# Mutating a minibinder against a bacterial archease domain

A tyrosine on a target helix is the landmark of this site, with two acidic residues along the same helix and a strand running alongside. The target is a bacterial Archease domain-containing protein, and the binder has 74 residues.

Target: MKFQYFPHTADIRMKVEGSSFMEIMVAGILGMANILKEDICNSEDSFEIKSNIVLKATDQTCLLIDFLSEVLSHSYLEKSIYCKVNFIKLTATDIIADIYGKKTIGFDEEIKAVTYHEAEVVKTNGNTWETFIIFDI

Starting binder: MKMTLKEIIEEILKALRELKKEDNEEFRKFIKILEKVRDDEGIPKQFIRVRLNQFIHKNRFARKALKKFLRLLR

Co-folded model of the target and the binder:
Amino acid sequence: MKFQYFPHTADIRMKVEGSSFMEIMVAGILGMANILKEDICNSEDSFEIKSNIVLKATDQTCLLIDFLSEVLSHSYLEKSIYCKVNFIKLTATDIIADIYGKKTIGFDEEIKAVTYHEAEVVKTNGNTWETFIIFDI
Amino acid sequence: MKMTLKEIIEEILKALRELKKEDNEEFRKFIKILEKVRDDEGIPKQFIRVRLNQFIHKNRFARKALKKFLRLLR
């Protein structure tokens, strides 16, 4: 599981990679959190904020983007940043999950949208799962 | 004279209702979310923007009626 930033005019282009669909979901959460506030998820503290997410989508790509959008919306609603996820159900089209985070005083960067642009969840020749995710800033 | 967040939400609700899709589950859910939050002065505009963008993507036929509100929520 890993994430990488790439330079992009007017937005942030992130690549996530992992050995499973679940791993790229976790990498997506961590990468997005790091945009919102650098290193906030590196702390050893407990995560006092919990939210539940229930989602359906038509495919894995839409499910990933919709999930990150839902987490982002919770971050704004709760003035918090989510760093951990427990998947109760995760299929190619369905999520039931608990997300865990902590309150923050402000964000380093505001994300206006998690876009579908360039997103395509694929399994590569090396059995690595990957996609690009573009954030509108 | 800039619109308040409440006024923007009311205009979004008006636009959604004019599309006359009351039997569409996605419309009903989004309308219910907006109705619940429109009087909450603590709701950040970013929450509304993320939800609106997501709704428009899932309901592309409504984009023309709703895309202007994304600009207002910048």

All structures and effects on binding here are computed, not measured. Each step mutates the parent, meaning the best design so far. Mutated positions lie in the binder's third helix unless stated otherwise.

## Step 1: Gln54Glu

Problem: Does Gln54Glu tend to improve or spoil predicted binding?

Solution: It tends to spoil it. Gln54 only grazes target Asp66, Ser69, Glu70 and Tyr116, yet with glutamate the binder cannot be placed reliably. The two nearby acids probably repel the new negative charge.

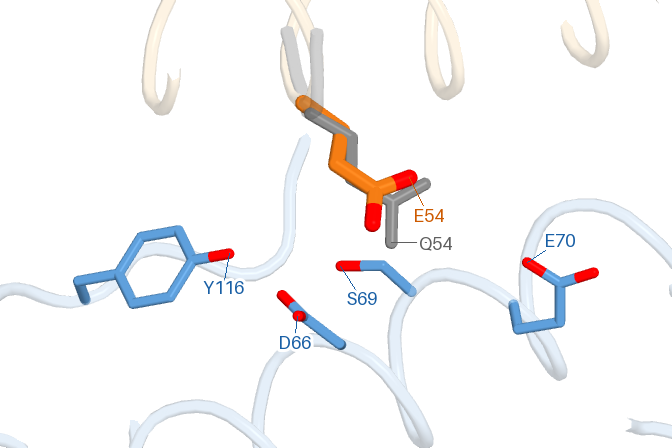
Gln54Glu near target Asp66, Ser69, Glu70 and Tyr116, with the old side chain gray, the new one orange and target residues blue. Throughout, dashed lines are the polar contacts of just the one model drawn; the text follows the consensus of the predictions, so the two can differ.

## Step 2: Arg74Lys

Problem: Is Arg74Lys likely to hurt the modelled interaction?

Solution: No, it stays about the same. Arg74, in the binder's terminal loop, rests against the similarly charged target Lys112. Lysine makes no lasting contact, and binder Val50 loses touch with target Ser69. Lost packing may offset the relief from repulsion.

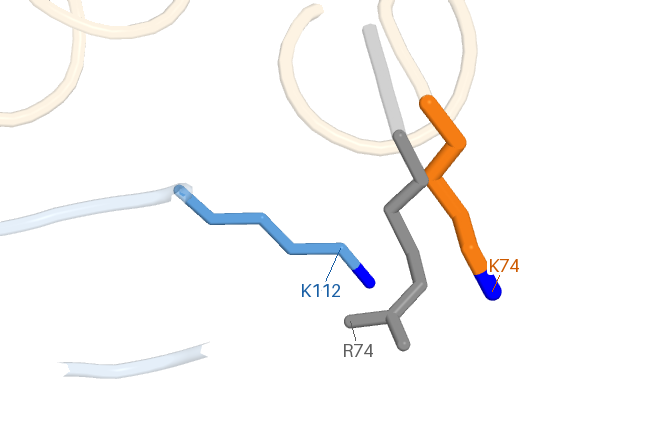
Arg74Lys with target Lys112.

## Step 3: Lys58His

Problem: Would Lys58His make predicted binding worse or better?

Solution: Neither. Lys58 forms a salt bridge with target Asp66. Histidine instead packs against Asp66 and hydrogen bonds to it and to target Tyr116, while binder Arg49 gains a bond to the target's Lys112 backbone. These gains seem to balance the lost bridge.

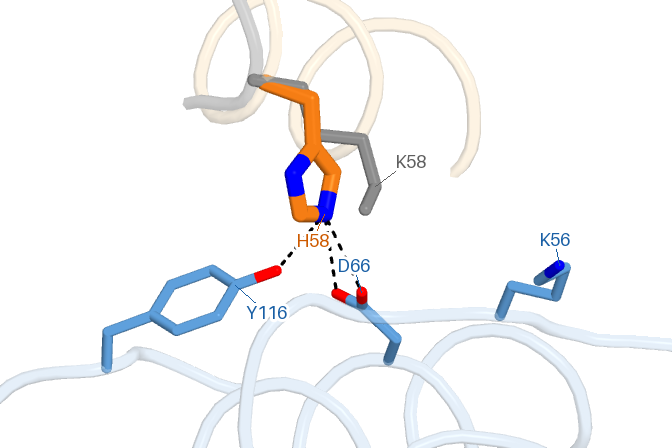
Lys58His with target Lys56, Asp66 and Tyr116.

## Step 4: Gln46Leu

Problem: Characterise the predicted outcome of Gln46Leu.

Solution: Essentially unchanged binding. Gln46 lies against target Tyr76 and Glu110 and hydrogen bonds to the latter. Leucine gives up that bond but touches both residues and also target Lys112, whose backbone again bonds to binder Arg49. The bond to Glu110 appears replaceable.

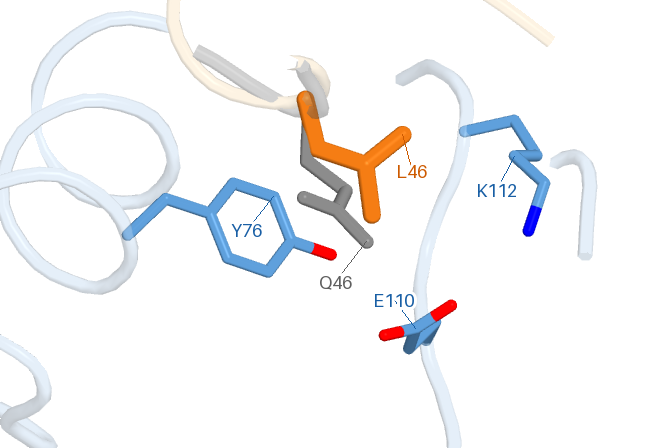
Gln46Leu with target Tyr76, Glu110 and Lys112.

## Step 5: Gln46Arg

Problem: Is Gln46Arg expected to improve or spoil binding?

Solution: It is expected to spoil it. Glutamine's contacts with target Tyr76 and Glu110 give way to an uncertain binding mode. Arginine might have paired with Glu110, but its length or its charge near target Lys112 may interfere.

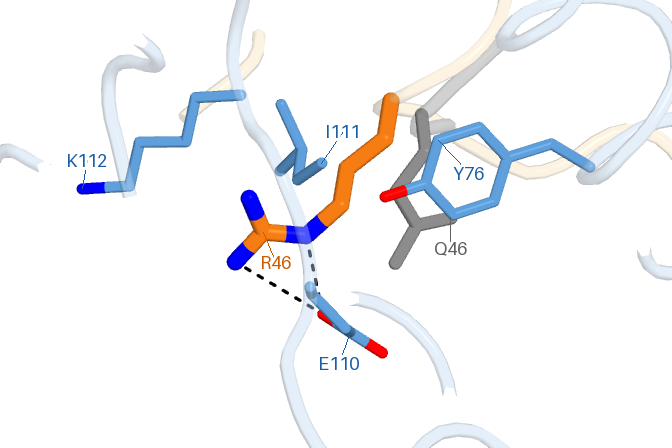
Gln46Arg with target Tyr76, Glu110, Ile111 and Lys112.

## Step 6: Asn53His

Problem: Is Asn53His likely to hurt the interaction?

Solution: No, the prediction hardly moves. Asn53 just brushes Ala113 on the target strand. The histidine ring sits more fully against it, but covering so small a side chain apparently adds little.

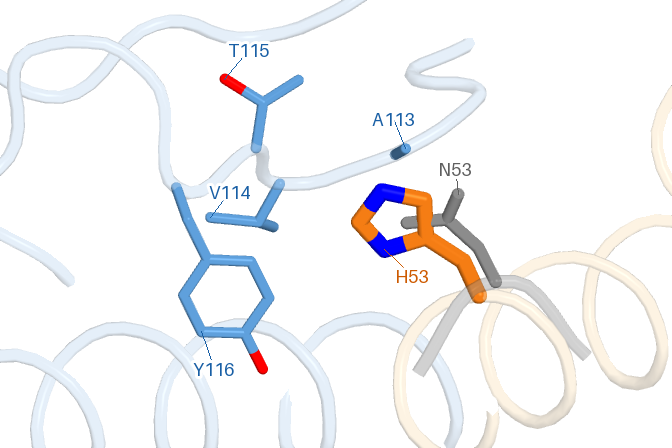
Asn53His beside target Ala113 through Tyr116.

## Step 7: Lys58Arg

Problem: Would Lys58Arg make this a worse or better binder?

Solution: Better, in the prediction. Arginine keeps the salt bridge with target Asp66 and adds a hydrogen bond to the backbone of target Lys56. Its broad guanidinium group can serve two partners at once, which plausibly explains the gain. This design becomes the parent.

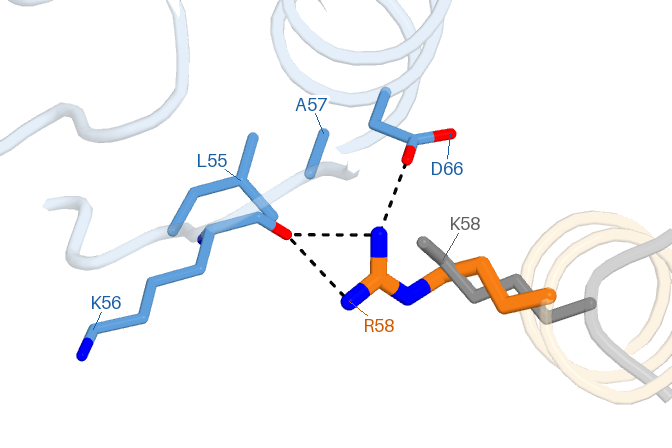
Lys58Arg with target Leu55, Lys56, Ala57 and Asp66.

## Step 8: Gln54Asn

Problem: Characterise the computed outcome of Gln54Asn.

Solution: Little change in binding. In this parent, Gln54 hydrogen bonds to the backbone of target Asp66. The shorter asparagine bonds to Asp66 and target Tyr116, so either neutral amide seems to suit this acidic neighbourhood.

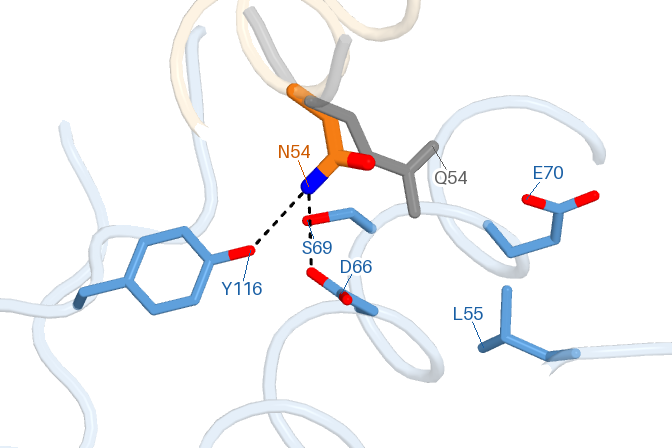
Gln54Asn with target Asp66, Ser69, Glu70 and Tyr116.

## Step 9: Gln46Glu

Problem: Does Gln46Glu tend to improve or spoil modelled binding?

Solution: It tends to spoil it. Contact with target Tyr76 survives, but the hydrogen bond to target Glu110 is replaced by two negative charges close together. Since leucine lost that bond harmlessly, repulsion is the likelier cause.

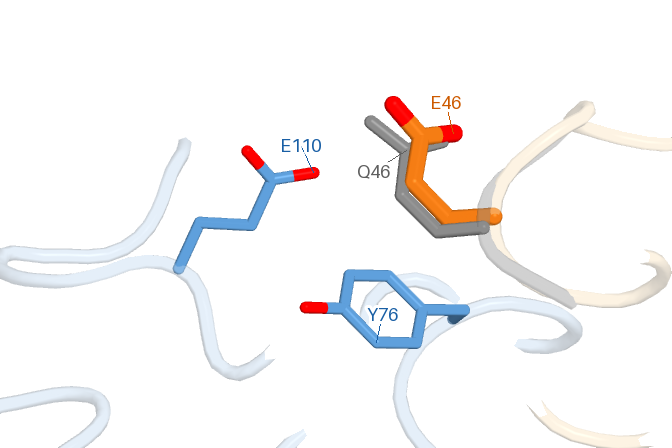
Gln46Glu with target Tyr76 and Glu110.

## Step 10: Val50Thr

Problem: Is Val50Thr likely to hurt the predicted interaction?

Solution: Yes, severely. Val50 nestles among Ser69, Leu72, Ser73 and Tyr76 on the target helix, and threonine leaves no dependable binding mode. The two side chains have nearly the same shape, so burying a hydroxyl in place of a methyl is probably the cost.

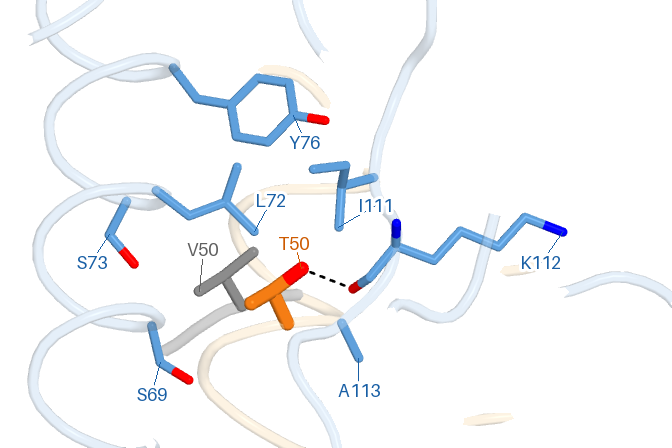
Val50Thr with target Ser69, Leu72, Ser73 and Tyr76.

## Step 11: His57Gln

Problem: Would His57Gln make computed binding worse or better?

Solution: Better. His57 simply leans on target Tyr116. Glutamine packs against target Thr115 and Tyr116 and hydrogen bonds to the backbone of Val114 and Tyr116. An amide both donates and accepts hydrogen bonds, which likely suits an exposed strand edge.

Binder Asn53 also engages that strand, bonding to the Lys112 backbone and touching Ala113. Binder Pro44, Val50 and Gln54 lose contacts with target Tyr76, Ser69 and Asp66, respectively. The mutation is carried forward.

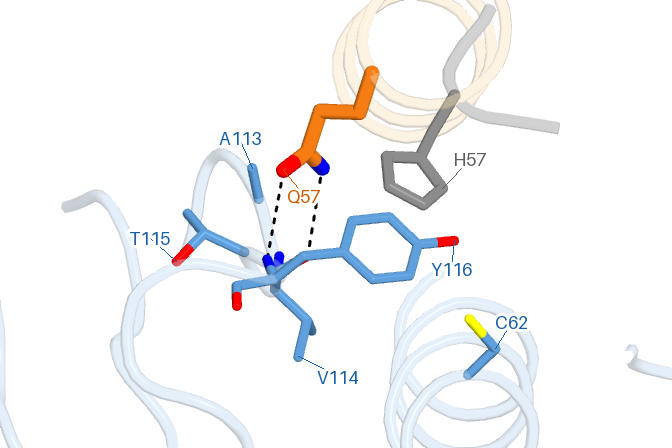
His57Gln with target Ala113, Val114, Thr115 and Tyr116.

## Step 12: Gln46Glu

Problem: Characterise the predicted outcome of Gln46Glu in the parent carrying Gln57.

Solution: Impaired binding. Glutamate still touches target Tyr76 but trades the hydrogen bond to target Glu110 for a like-charge encounter. New packing of binder Arg58 against target Asp66 apparently cannot compensate.

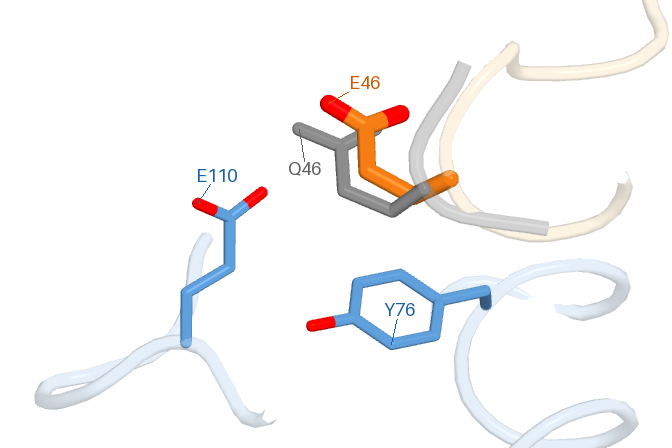
Gln46Glu beside target Tyr76 and Glu110.

## Step 13: Arg51Lys

Problem: Is Arg51Lys expected to improve or spoil binding?

Solution: It is expected to improve it. Both side chains form a salt bridge with target Glu70, and binder Pro44 regains contact with target Tyr76. The slimmer lysine may let the helix settle better, though the contacts do not establish why. This becomes the parent.

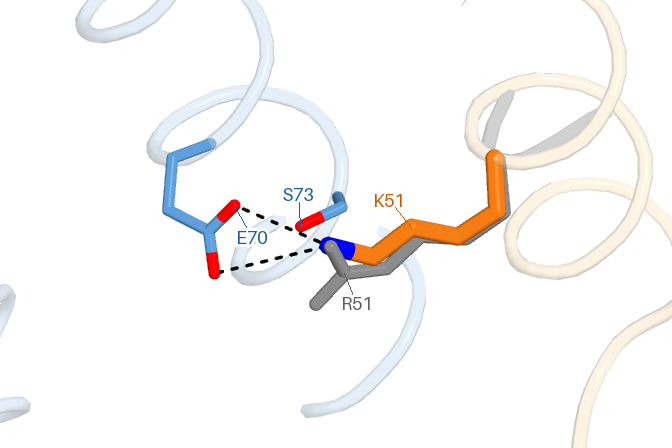
Arg51Lys with target Glu70 and Ser73.

## Step 14: Gln54Asn

Problem: Is Gln54Asn likely to hurt the interaction in this parent?

Solution: No, predicted binding stays level. Gln54 now only skims target Asp66 and Ser69. Asparagine hydrogen bonds to the first and packs against the second, but the closer contact brings no clear benefit.

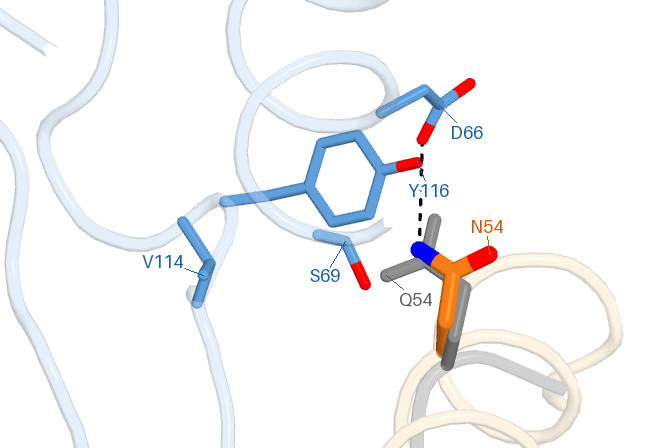
Gln54Asn with target Asp66, Ser69, Val114 and Tyr116.

## Step 15: Gln46Glu

Problem: With Lys51 in place, would Gln46Glu make predicted binding worse or better?

Solution: Worse. Glutamate again keeps contact with target Tyr76 while losing the bond to target Glu110 and facing its charge. The same result in different parents points to local repulsion.

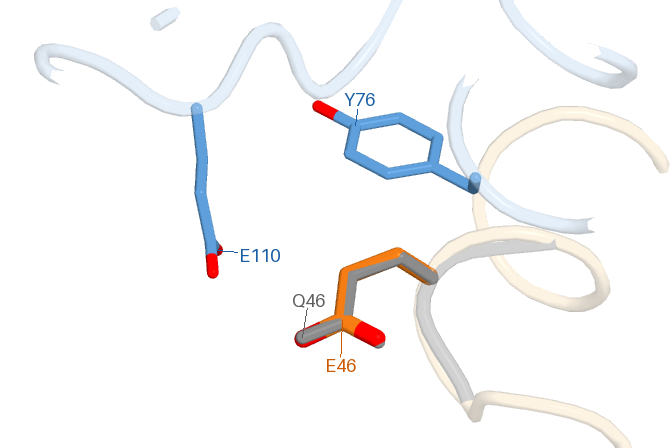
Gln46Glu next to target Tyr76 and Glu110.

## Step 16: Val50Gln

Problem: Characterise the modelled outcome of Val50Gln.

Solution: Greatly impaired binding. Valine fits against target Leu72, Ser73 and Tyr76, whereas the glutamine variant has no trustworthy placement. A longer, polar side chain probably suits neither the size nor the chemistry of this spot.

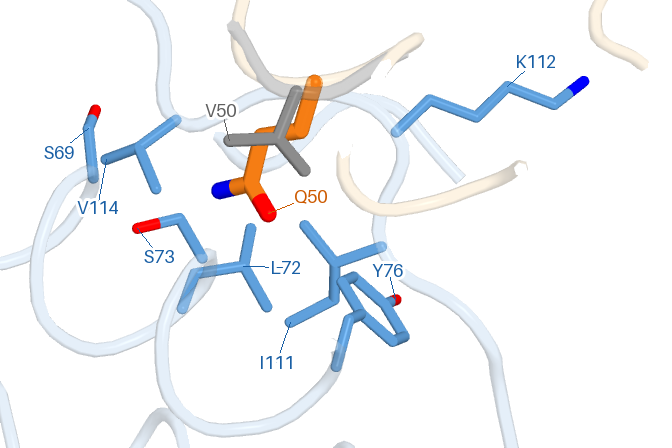
Val50Gln, laid onto the parent's pose, with target Ser69, Leu72, Ser73 and Tyr76.

## Step 17: Glu26Asp

Problem: Does Glu26Asp tend to improve or spoil predicted binding?

Solution: It seems to do neither. Position 26 lies in the binder's second helix, where neither acid makes lasting contact with the target. Shortening it keeps the charge and presumably leaves the interface alone.

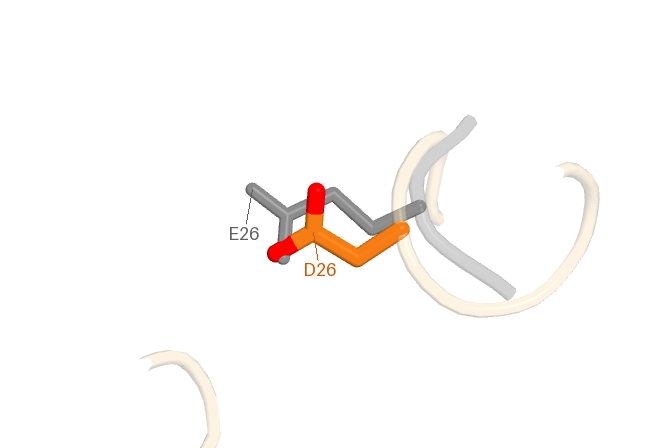
Glu26Asp, with no target residue close enough to draw.

## Step 18: Val50Gly

Problem: Is Val50Gly likely to hurt the computed interaction?

Solution: Yes, badly, and no reliable binding mode emerges. Glycine removes the side chain that meets target Leu72, Ser73 and Tyr76, and may also loosen the helix. Together with threonine and glutamine, it suggests this position needs nonpolar bulk.

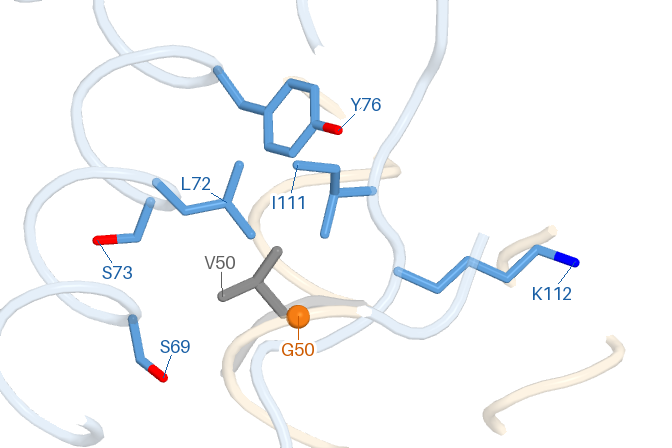
Val50Gly, laid onto the parent's pose, with target Ser69, Leu72, Ser73 and Tyr76.

## Step 19: Arg49Gln

Problem: Would Arg49Gln make predicted binding worse or better?

Solution: Neither. Arg49 forms a salt bridge with target Glu110 and lies against target Lys112. Glutamine keeps only the Lys112 contact, so the bridge seems to contribute little, perhaps because arginine also brings positive charge near that lysine.

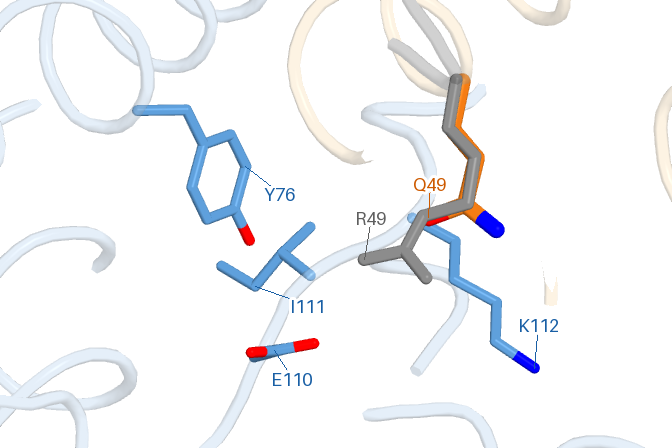
Arg49Gln with target Tyr76, Glu110, Ile111 and Lys112.

## What this target wants

The best design carries Arg51Lys+His57Gln+Lys58Arg. It is predicted to bind far better than the start, with a confidently modelled interface.

Final binder: MKMTLKEIIEEILKALRELKKEDNEEFRKFIKILEKVRDDEGIPKQFIRVKLNQFIQRNRFARKALKKFLRLLR

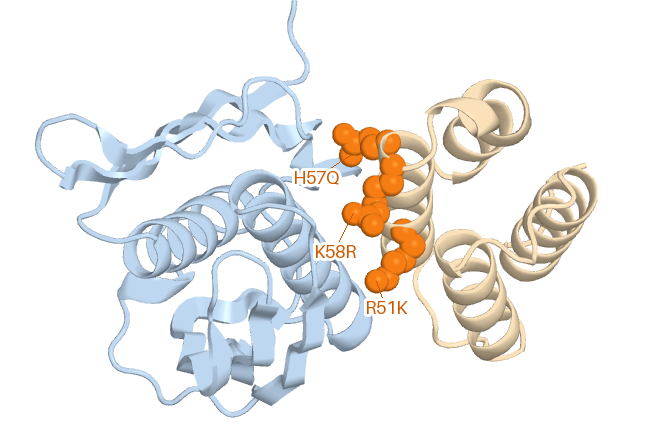
The final complex, target pale blue and binder pale orange, with side chains that differ from the start as orange spheres.

The predictions favor a compact, nonpolar valine at binder position 50, against target Leu72, Ser73 and Tyr76. Binder Pro44 and Phe47, never mutated here, extend that patch to target Leu77. The target's acids are met by positive side chains, preferably binder Lys51 for Glu70 and Arg58 for Asp66. Along the target strand, glutamine is favored at binder position 57 for its backbone hydrogen bonds, with Asn53 bonding nearby.

Binder position 46 does best uncharged, as glutamine or leucine, and position 54 accepts either neutral amide. Positions 26, 49, 53 and 74 tolerate the changes tried. The predictions argue against glutamate at 46 or 54, arginine at 46 and, above all, a polar or missing side chain at 50.